# Designing a Binder Against a Mixed Acidic and Nonpolar Surface

The target is a DUF4362 domain-containing protein from Bacillales; the sequence shown may be only one domain of it.

Target sequence: MKKYYVAILICIFFISGCQQNQVTPKITYVSGSVQEDYQPSPEDIVNKHGDITNLETFQIFKDNIDHGESDEIRIVTYTEEGDPMIHELLYDGKLIHSTEDTTRDHFGSGSINSISCESLEAEDKAERTDYYLSGCTNQSNGPLVLVIWK

The chemical problem is one of mixture. The target's surface here offers acidic side chains (E80, E81, E100, D105) close to nonpolar ones (F107, P143, L144), with polar T102 and S109 among them. A binder must cover the greasy parts and still satisfy the charged and polar ones.

The starting design is a 94-residue helical minibinder.

Starting design: QELSPEEEVGEALRRLLEEVYESGDPEKARELGEAVYDYFLSRGIILASNSDLQFMKENPNDERSYELLSRMLERIQDPEEARQLIEEYERRQQ

In silico complex, binder last:
């Protein structure tokens, strides 16, 4: 029991990234379940196959960009197979910083990809509007953010 | 003796994918991938992440890109939609 104080203090040194007890000098098996378990927060915009929760939060984000006001949103999009992909957008008053976390997607290879873009654009079609980022650091059209059906 | 509509679709899409892959032409692979993605997006279906799509654009002849594209095509089961996809792909080739 009391030996664990020393181990806990060492874990506190590592606890900037560790939660559970364990293995220690070997925190080799503190498994983060981050890739498999994601619970949307109440503020998240959640897109389940075109059924969007908190769409008003996205509209406010667009309005804030139009007025030069900083804002931040998180969009959780579920793939056809039910895996969550997490897209964080931070508008800092000049650029939109985009981080897309696909580490839970079992269809493809998971990654975390960050880019900075100049604008959030809309392509309006008869049955839907596609929102995507533009002016991104790689100089091609940037990622699709959200599709809103009419 | 006649093939079912689903069997005809599966054969047609598989042959298209094989033709594109055997050509070694990265532009054909990219155009097919775009047509397939647009097909699913028009139905509100996301099969691949933005990062996977970027990888496929940059590495159209890579085995992983072929695998992703093959898995997307396997999800198309409607014969009329498959014909429309093939026609759209062929239009892009002109």
């Amino acid at each position: 029991m009391k030996k664990y104080y020393v181990a806990i203090l060492i874990c506190i040194f590592f606890i900037s990234g560790c939660q559970q007890n364990q293995v220690t000098p070997k925190i080799t098996y503190v498994s983060g379940s981050v890739q498999e378990d994601y619970q949307p927060s109440p503020e998240d915009i959640v897109n389940k196959h075109g059924d969007i929760t908190n769409l008003e939060t996205f509209q406010i984000f667009k309005d804030n960009i139009d007025h030069g006001e900083s804002d931040e949103i998180r969009i959780v999009t579920y793939t056809e197979e039910g895996d969550p992909m997490i897209h964080e957008l931070l508008y800092d008053g000049k650029l939109i910083h985009s981080t897309e976390d696909t580490t839970r997607d079992h269809f493809g290879s998971g990654s975390i990809n960050s880019i900075s873009c100049e604008s959030l654009e809309a392509e309006d079609k008869a049955e839907r509007t596609d929102y995507y980022l533009s002016g991104c650091t790689n100089q091609s059209n940037g990622p699709l953010v959200l599709v809103i059906w009419k | 003796q006649e093939l079912s509509p689903e069997e005809e679709v599966g054969e047609a899409l598989r042959r298209l994918l094989e033709e594109v892959y055997e050509s070694g032409d990265p532009e054909k692979a990219r155009e097919l991938g775009e047509a397939v993605y647009d097909y699913f997006l028009s139905r509100g279906i996301i099969l691949a992440s933005n990062s996977d799509l970027q990888f496929m654009k940059e590495n159209p002849n890579d085995e992983r890109s072929y695998e992703l594209l093959s898995r997307m095509l396997e999800r198309i089961q409607d014969p009329e939609e498959a014909r429309q996809l093939i026609e759209e792909y062929e239009r892009r080739q002109q």

Its contacts come from three regions. On helix 2, L41 rests against the target's L144. In the loop that follows, I45 and L47 lie against E80, and L47 also reaches F107. On helices 3 and 4, N50 hydrogen-bonds to E100, R64 to S109, and R75 forms salt bridges with E80 and E81.

Structures and outcomes alike are computed: each effect reported below rests on how a structure prediction model judged the interface, not on a measurement. Each candidate is compared with the parent, meaning the best design so far.

## L41V

The first candidate was L41V, on helix 2. Set against the parent, it was predicted to underperform, so the starting design remained the parent. L41 had been in contact with the target's L144, and V41 still was. Valine is the smaller side chain, so it probably covered less nonpolar surface. New polar contacts elsewhere, including one from D52 to S109, evidently did not make up the difference.

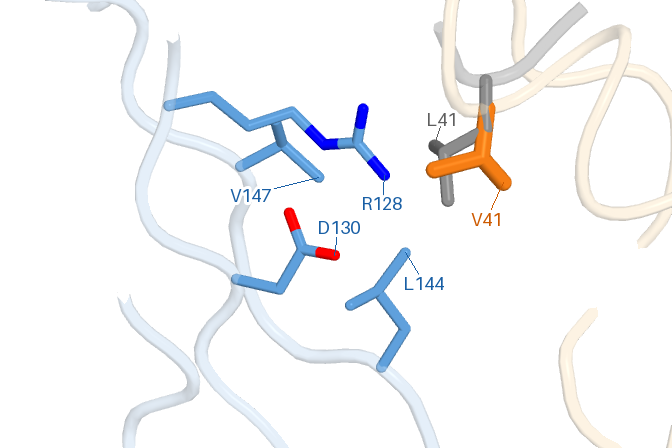
Close-up of L41V, with the old side chain in gray, the new one in orange and the target's R128, D130, L144 and V147 in blue. Dashes in these pictures mark polar contacts in a single prediction; only those that persist from model to model count as bonds in the text.

## L68M

The likely effect of L68M, on helix 4, was that predicted binding got neither stronger nor weaker. The parent was kept. L68 lay against the target's F107, while M68 made only slight contact with it. Both side chains are nonpolar and similar in size, which may be why the exchange cost so little.

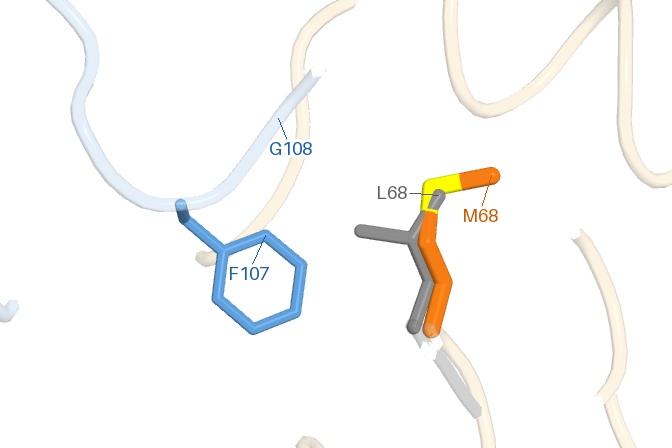
Close-up of L68M, with the target's F107 and G108 drawn.

## I46K

Relative to the parent, I46K, in the loop after helix 2, was predicted to bind worse, and it was set aside. In the parent, I46 shared a backbone-to-backbone hydrogen bond with the target's E80. K46 could not be placed reliably, so its contacts cannot be read. A plausible reason for the predicted loss is that lysine put a charge where a nonpolar side chain had been.

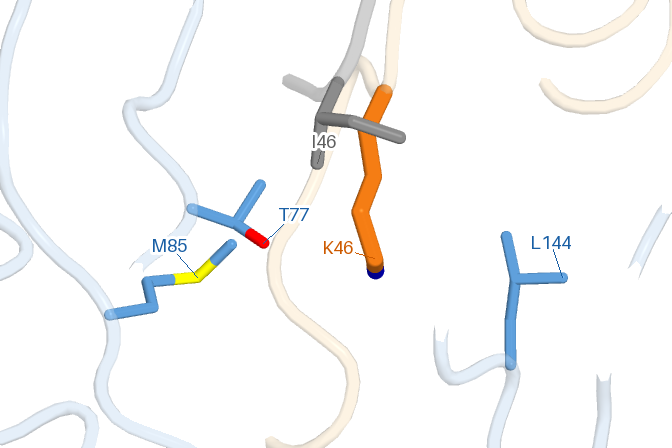
Close-up of I46K, laid onto the earlier design's pose, with the target's T77, M85 and L144 drawn.

## I46D

Variant I46D, scored against the target, showed a large predicted loss in affinity. The parent stayed unchanged. The starting point was the same I46, with its backbone bond to E80, and again the new side chain had no dependable position. Aspartate is charged like lysine, but negatively, and a negative charge near the target's acidic E80 may have added repulsion.

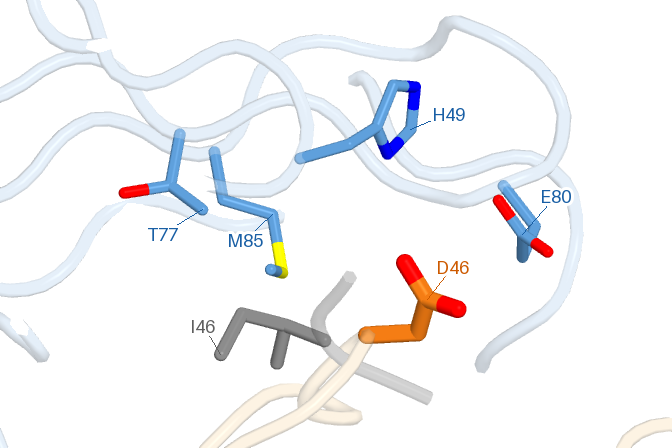
Close-up of I46D, with the target's H49, T77, E80 and M85 drawn.

## L47A

Once L47A was adopted, in the same loop, the binder was predicted to bind the target more tightly, and this candidate became the new parent. The replacement itself gave up contact: L47 had touched E80 and F107, whereas A47 only grazed F107. Around it, I46 lost its backbone bond to E80 but gained contact with M85, D52 gained a hydrogen bond to S109, and L68 moved off F107. The smaller alanine may have let the loop settle differently, though the contacts do not prove it.

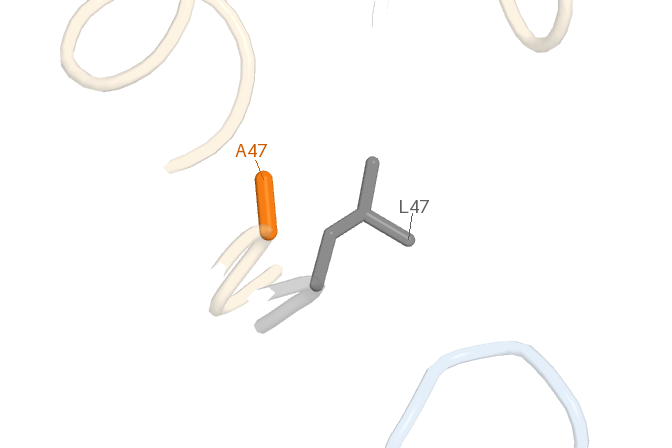
Close-up of L47A, with the old binder laid onto the new pose and no target residue close enough to be drawn.

## A48F

A48F, next door in the loop, rendered the binder more potent at binding the target, according to the prediction. It was carried forward on top of L47A. Neither A48 nor F48 held a steady contact with the target, so the gain cannot be credited to direct contact by the new ring. The pose did shift: G44 formed a backbone-to-backbone hydrogen bond with the target's G50, and R64 bonded to the backbones of F107 and G108, while R71 lost its bond to the backbone of F107. Why phenylalanine should favor this arrangement is not clear from the contacts.

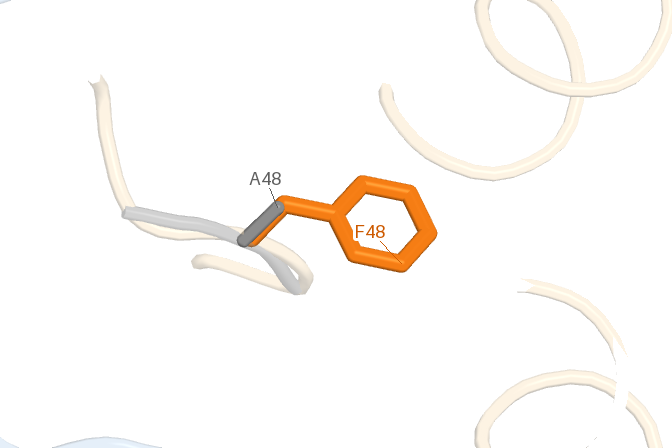
Close-up of A48F, with no target residue close enough to be drawn.

## N50Q

Candidate N50Q, at the start of helix 3, was predicted to underperform the parent, which therefore stayed in place. N50 was doing several jobs: its backbone and its side chain each hydrogen-bonded to E100, its side chain also bonded to the backbone of L144, and it lay against P143. Q50 kept most of this but lost the side-chain bond to E100. Glutamine carries the same amide group on a longer chain, and that extra length probably fitted less well.

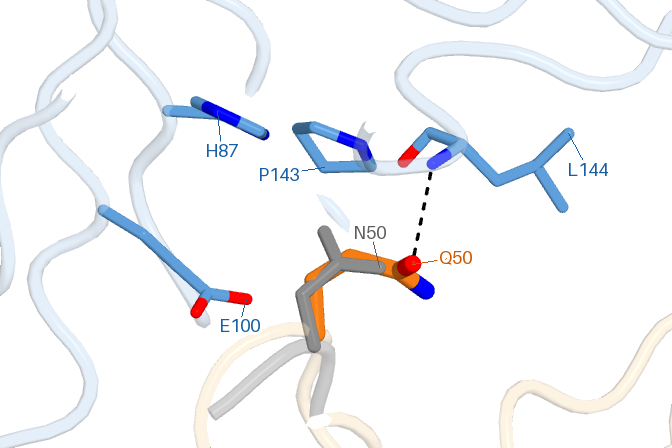
Close-up of N50Q, with the target's H87, E100, P143 and L144 drawn.

## R71L

The likely effect of R71L, on helix 4, was that predicted binding got weaker, and the parent was retained. R71 and L71 both lay against the target's F107, so contact with the ring was not what separated them. Leucine lacks arginine's positive charge, which is probably useful near the acidic E80 and E81.

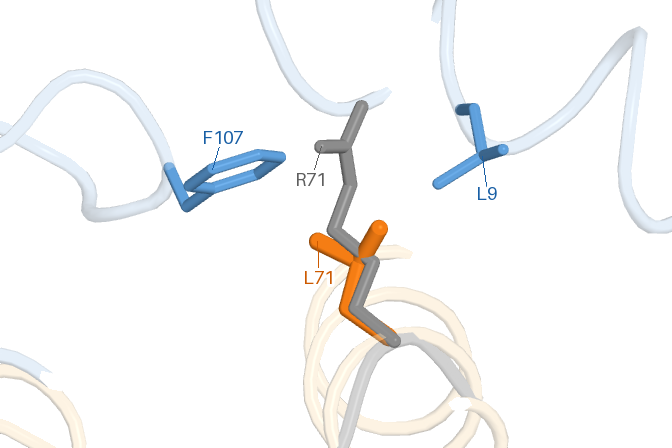
Close-up of R71L, with the old binder laid onto the new pose and the target's L9 and F107 drawn.

## N50E

Relative to the parent, N50E was also predicted to bind worse, so N50 was kept. E50 held on to the backbone hydrogen bond to E100 and the contact with P143, but both side-chain hydrogen bonds, to E100 and to the backbone of L144, were gone. The likeliest reason is charge: glutamate is negative, and so is the target's E100.

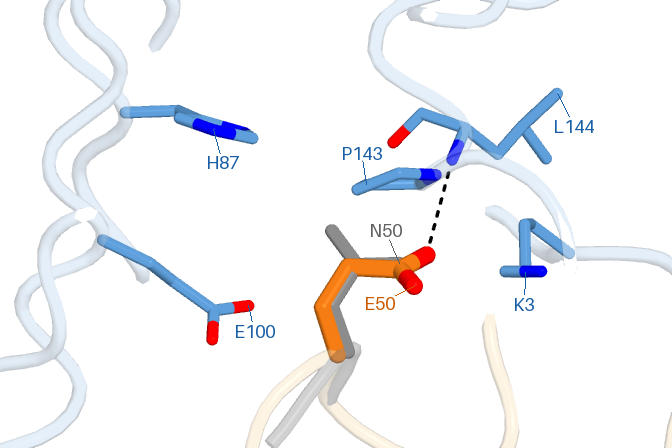
Close-up of N50E, with the target's K3, H87, E100, P143 and L144 drawn.

## N50Y

Variant N50Y, scored against the target, showed no real change in predicted affinity. The parent was not replaced. Y50 kept the backbone bond to E100 and lost the side-chain bonds to E100 and L144. In exchange it bonded to the backbone of N141 and lay against G142 and P143. The broad aromatic ring may have repaid in contact what was lost in hydrogen bonding.

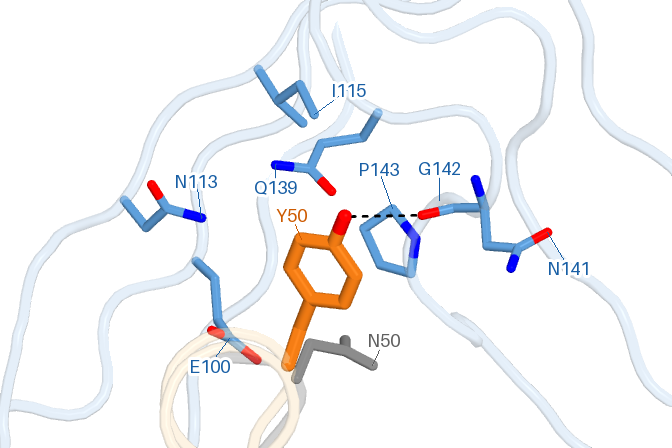
Close-up of N50Y, with the target's E100, N113, I115, Q139, N141, G142 and P143 drawn.

## I46V

Once I46V was adopted, the binder was predicted to bind the target more tightly, and it became the new parent, now carrying L47A, A48F and I46V. I46 had been resting against the target's T77 and M85, and V46 touched the same two residues. Valine keeps the nonpolar character in a smaller side chain, which may fit slightly better, but the contacts themselves do not explain the gain.

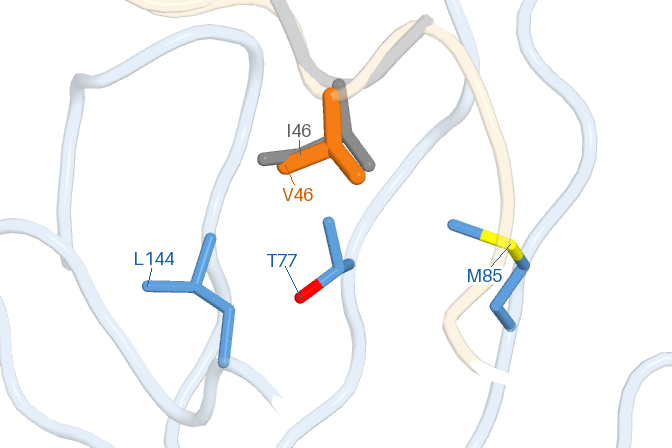
Close-up of I46V, with the target's T77, M85 and L144 drawn.

## L41E

L41E rendered the binder much less potent at binding the target, by prediction, and was dropped. L41 now covered R128, L144 and V147. E41 formed a salt bridge with R128 but came close to the like-charged D130 and lost its contact with L144 and V147. One salt bridge probably could not pay for the lost nonpolar contact.

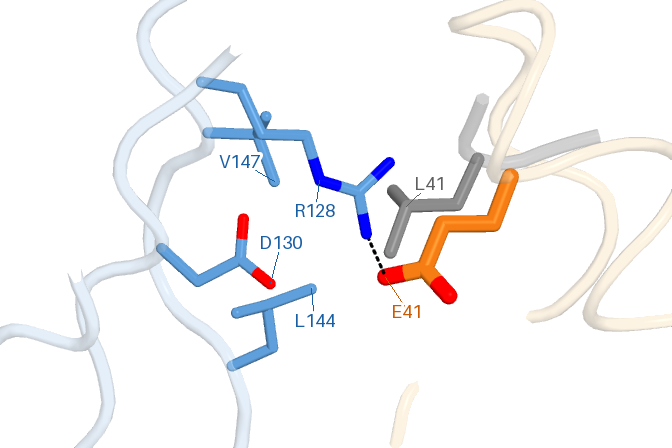
Close-up of L41E, with the target's R128, D130, L144 and V147 drawn.

## S49D

Candidate S49D, at the end of the loop, was predicted to fall far short of the parent, which stood. S49 had simply lain against T102. D49 kept that contact and added hydrogen bonds to T102 and S111, yet it also sat near E100. Repulsion between the two negative charges is the probable cost.

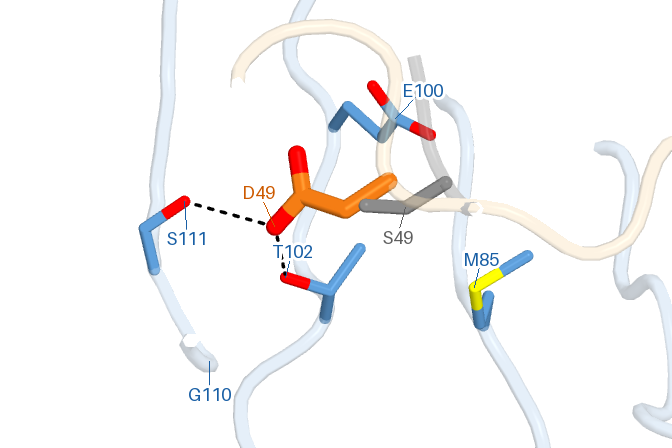
Close-up of S49D, with the target's M85, E100, T102, G110 and S111 drawn.

## S42D

The likely effect of S42D, on helix 2, was that predicted binding got neither stronger nor weaker, so the parent was left as it was. S42 had only slight contact with R128 and W149, while D42 formed a salt bridge with R128. Such a bridge at an exposed surface often adds little, which may be the case here.

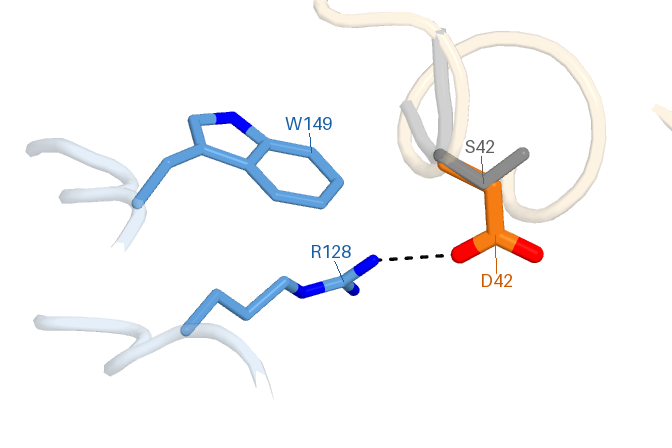
Close-up of S42D, with the old binder laid onto the new pose and the target's R128 and W149 drawn.

## K57R

Relative to the parent, K57R, on helix 3, was predicted to bind about the same, and it was not adopted. K57 and R57 both made marginal contact with the target's N141. The replacement kept the positive charge, which is probably why so little changed.

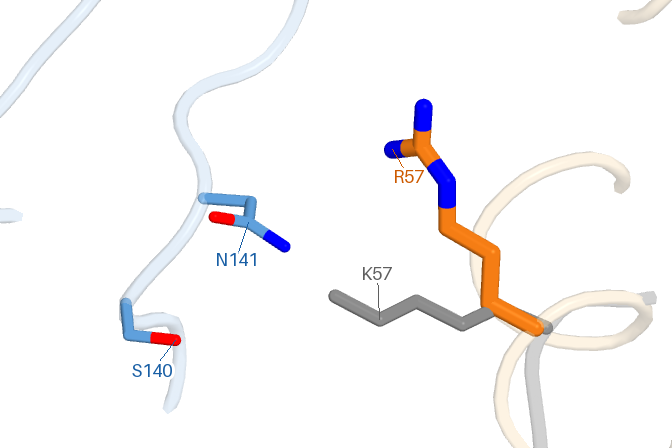
Close-up of K57R, with the target's S140 and N141 drawn.

## The final design

The best design overall is the starting sequence with I46V, L47A and A48F, three neighbors in one loop. Together they were predicted to bind far better than the start.

Final design: QELSPEEEVGEALRRLLEEVYESGDPEKARELGEAVYDYFLSRGIVAFSNSDLQFMKENPNDERSYELLSRMLERIQDPEEARQLIEEYERRQQ

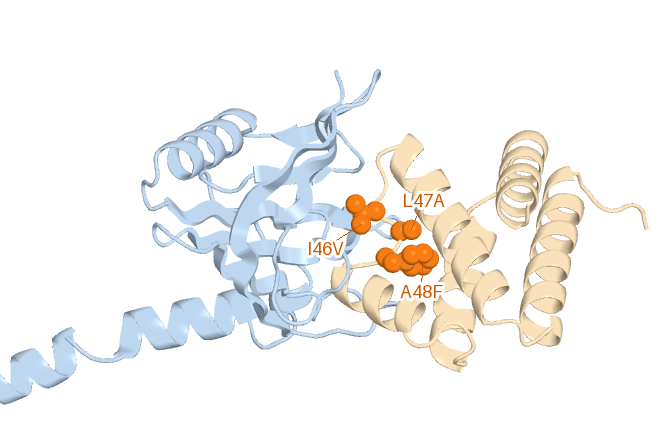
The whole final complex, with the target in pale blue, the binder in pale orange and the side chains that differ from the start as orange spheres.

## What this target wants from a binder

The predictions favor a full-sized nonpolar side chain at 41, facing L144 and V147: valine was predicted to be worse there and glutamate far worse. Position 46, beside T77 and M85, favors a compact nonpolar residue, with valine ahead of isoleucine and both charged replacements behind. Alanine at 47 and phenylalanine at 48 were each favored in a single test, for reasons the contacts leave open.

At 50, asparagine suits the spot between E100 and L144. Tyrosine was predicted to be an equal alternative, but glutamine and glutamate were not. Serine is favored over aspartate at 49, and arginine over leucine at 71, where the final model shows a salt bridge with E81. R64 and R75 also make polar or charged contacts on that helix, but they were never varied. Positions 42, 57 and 68 are predicted to tolerate the one replacement each received.

The main thing to avoid is negative charge beside the target's acidic residues, as at 46, 49 and 50. A new salt bridge is also no guarantee of a gain: with R128, it came with no predicted change at 42 and a large predicted loss at 41.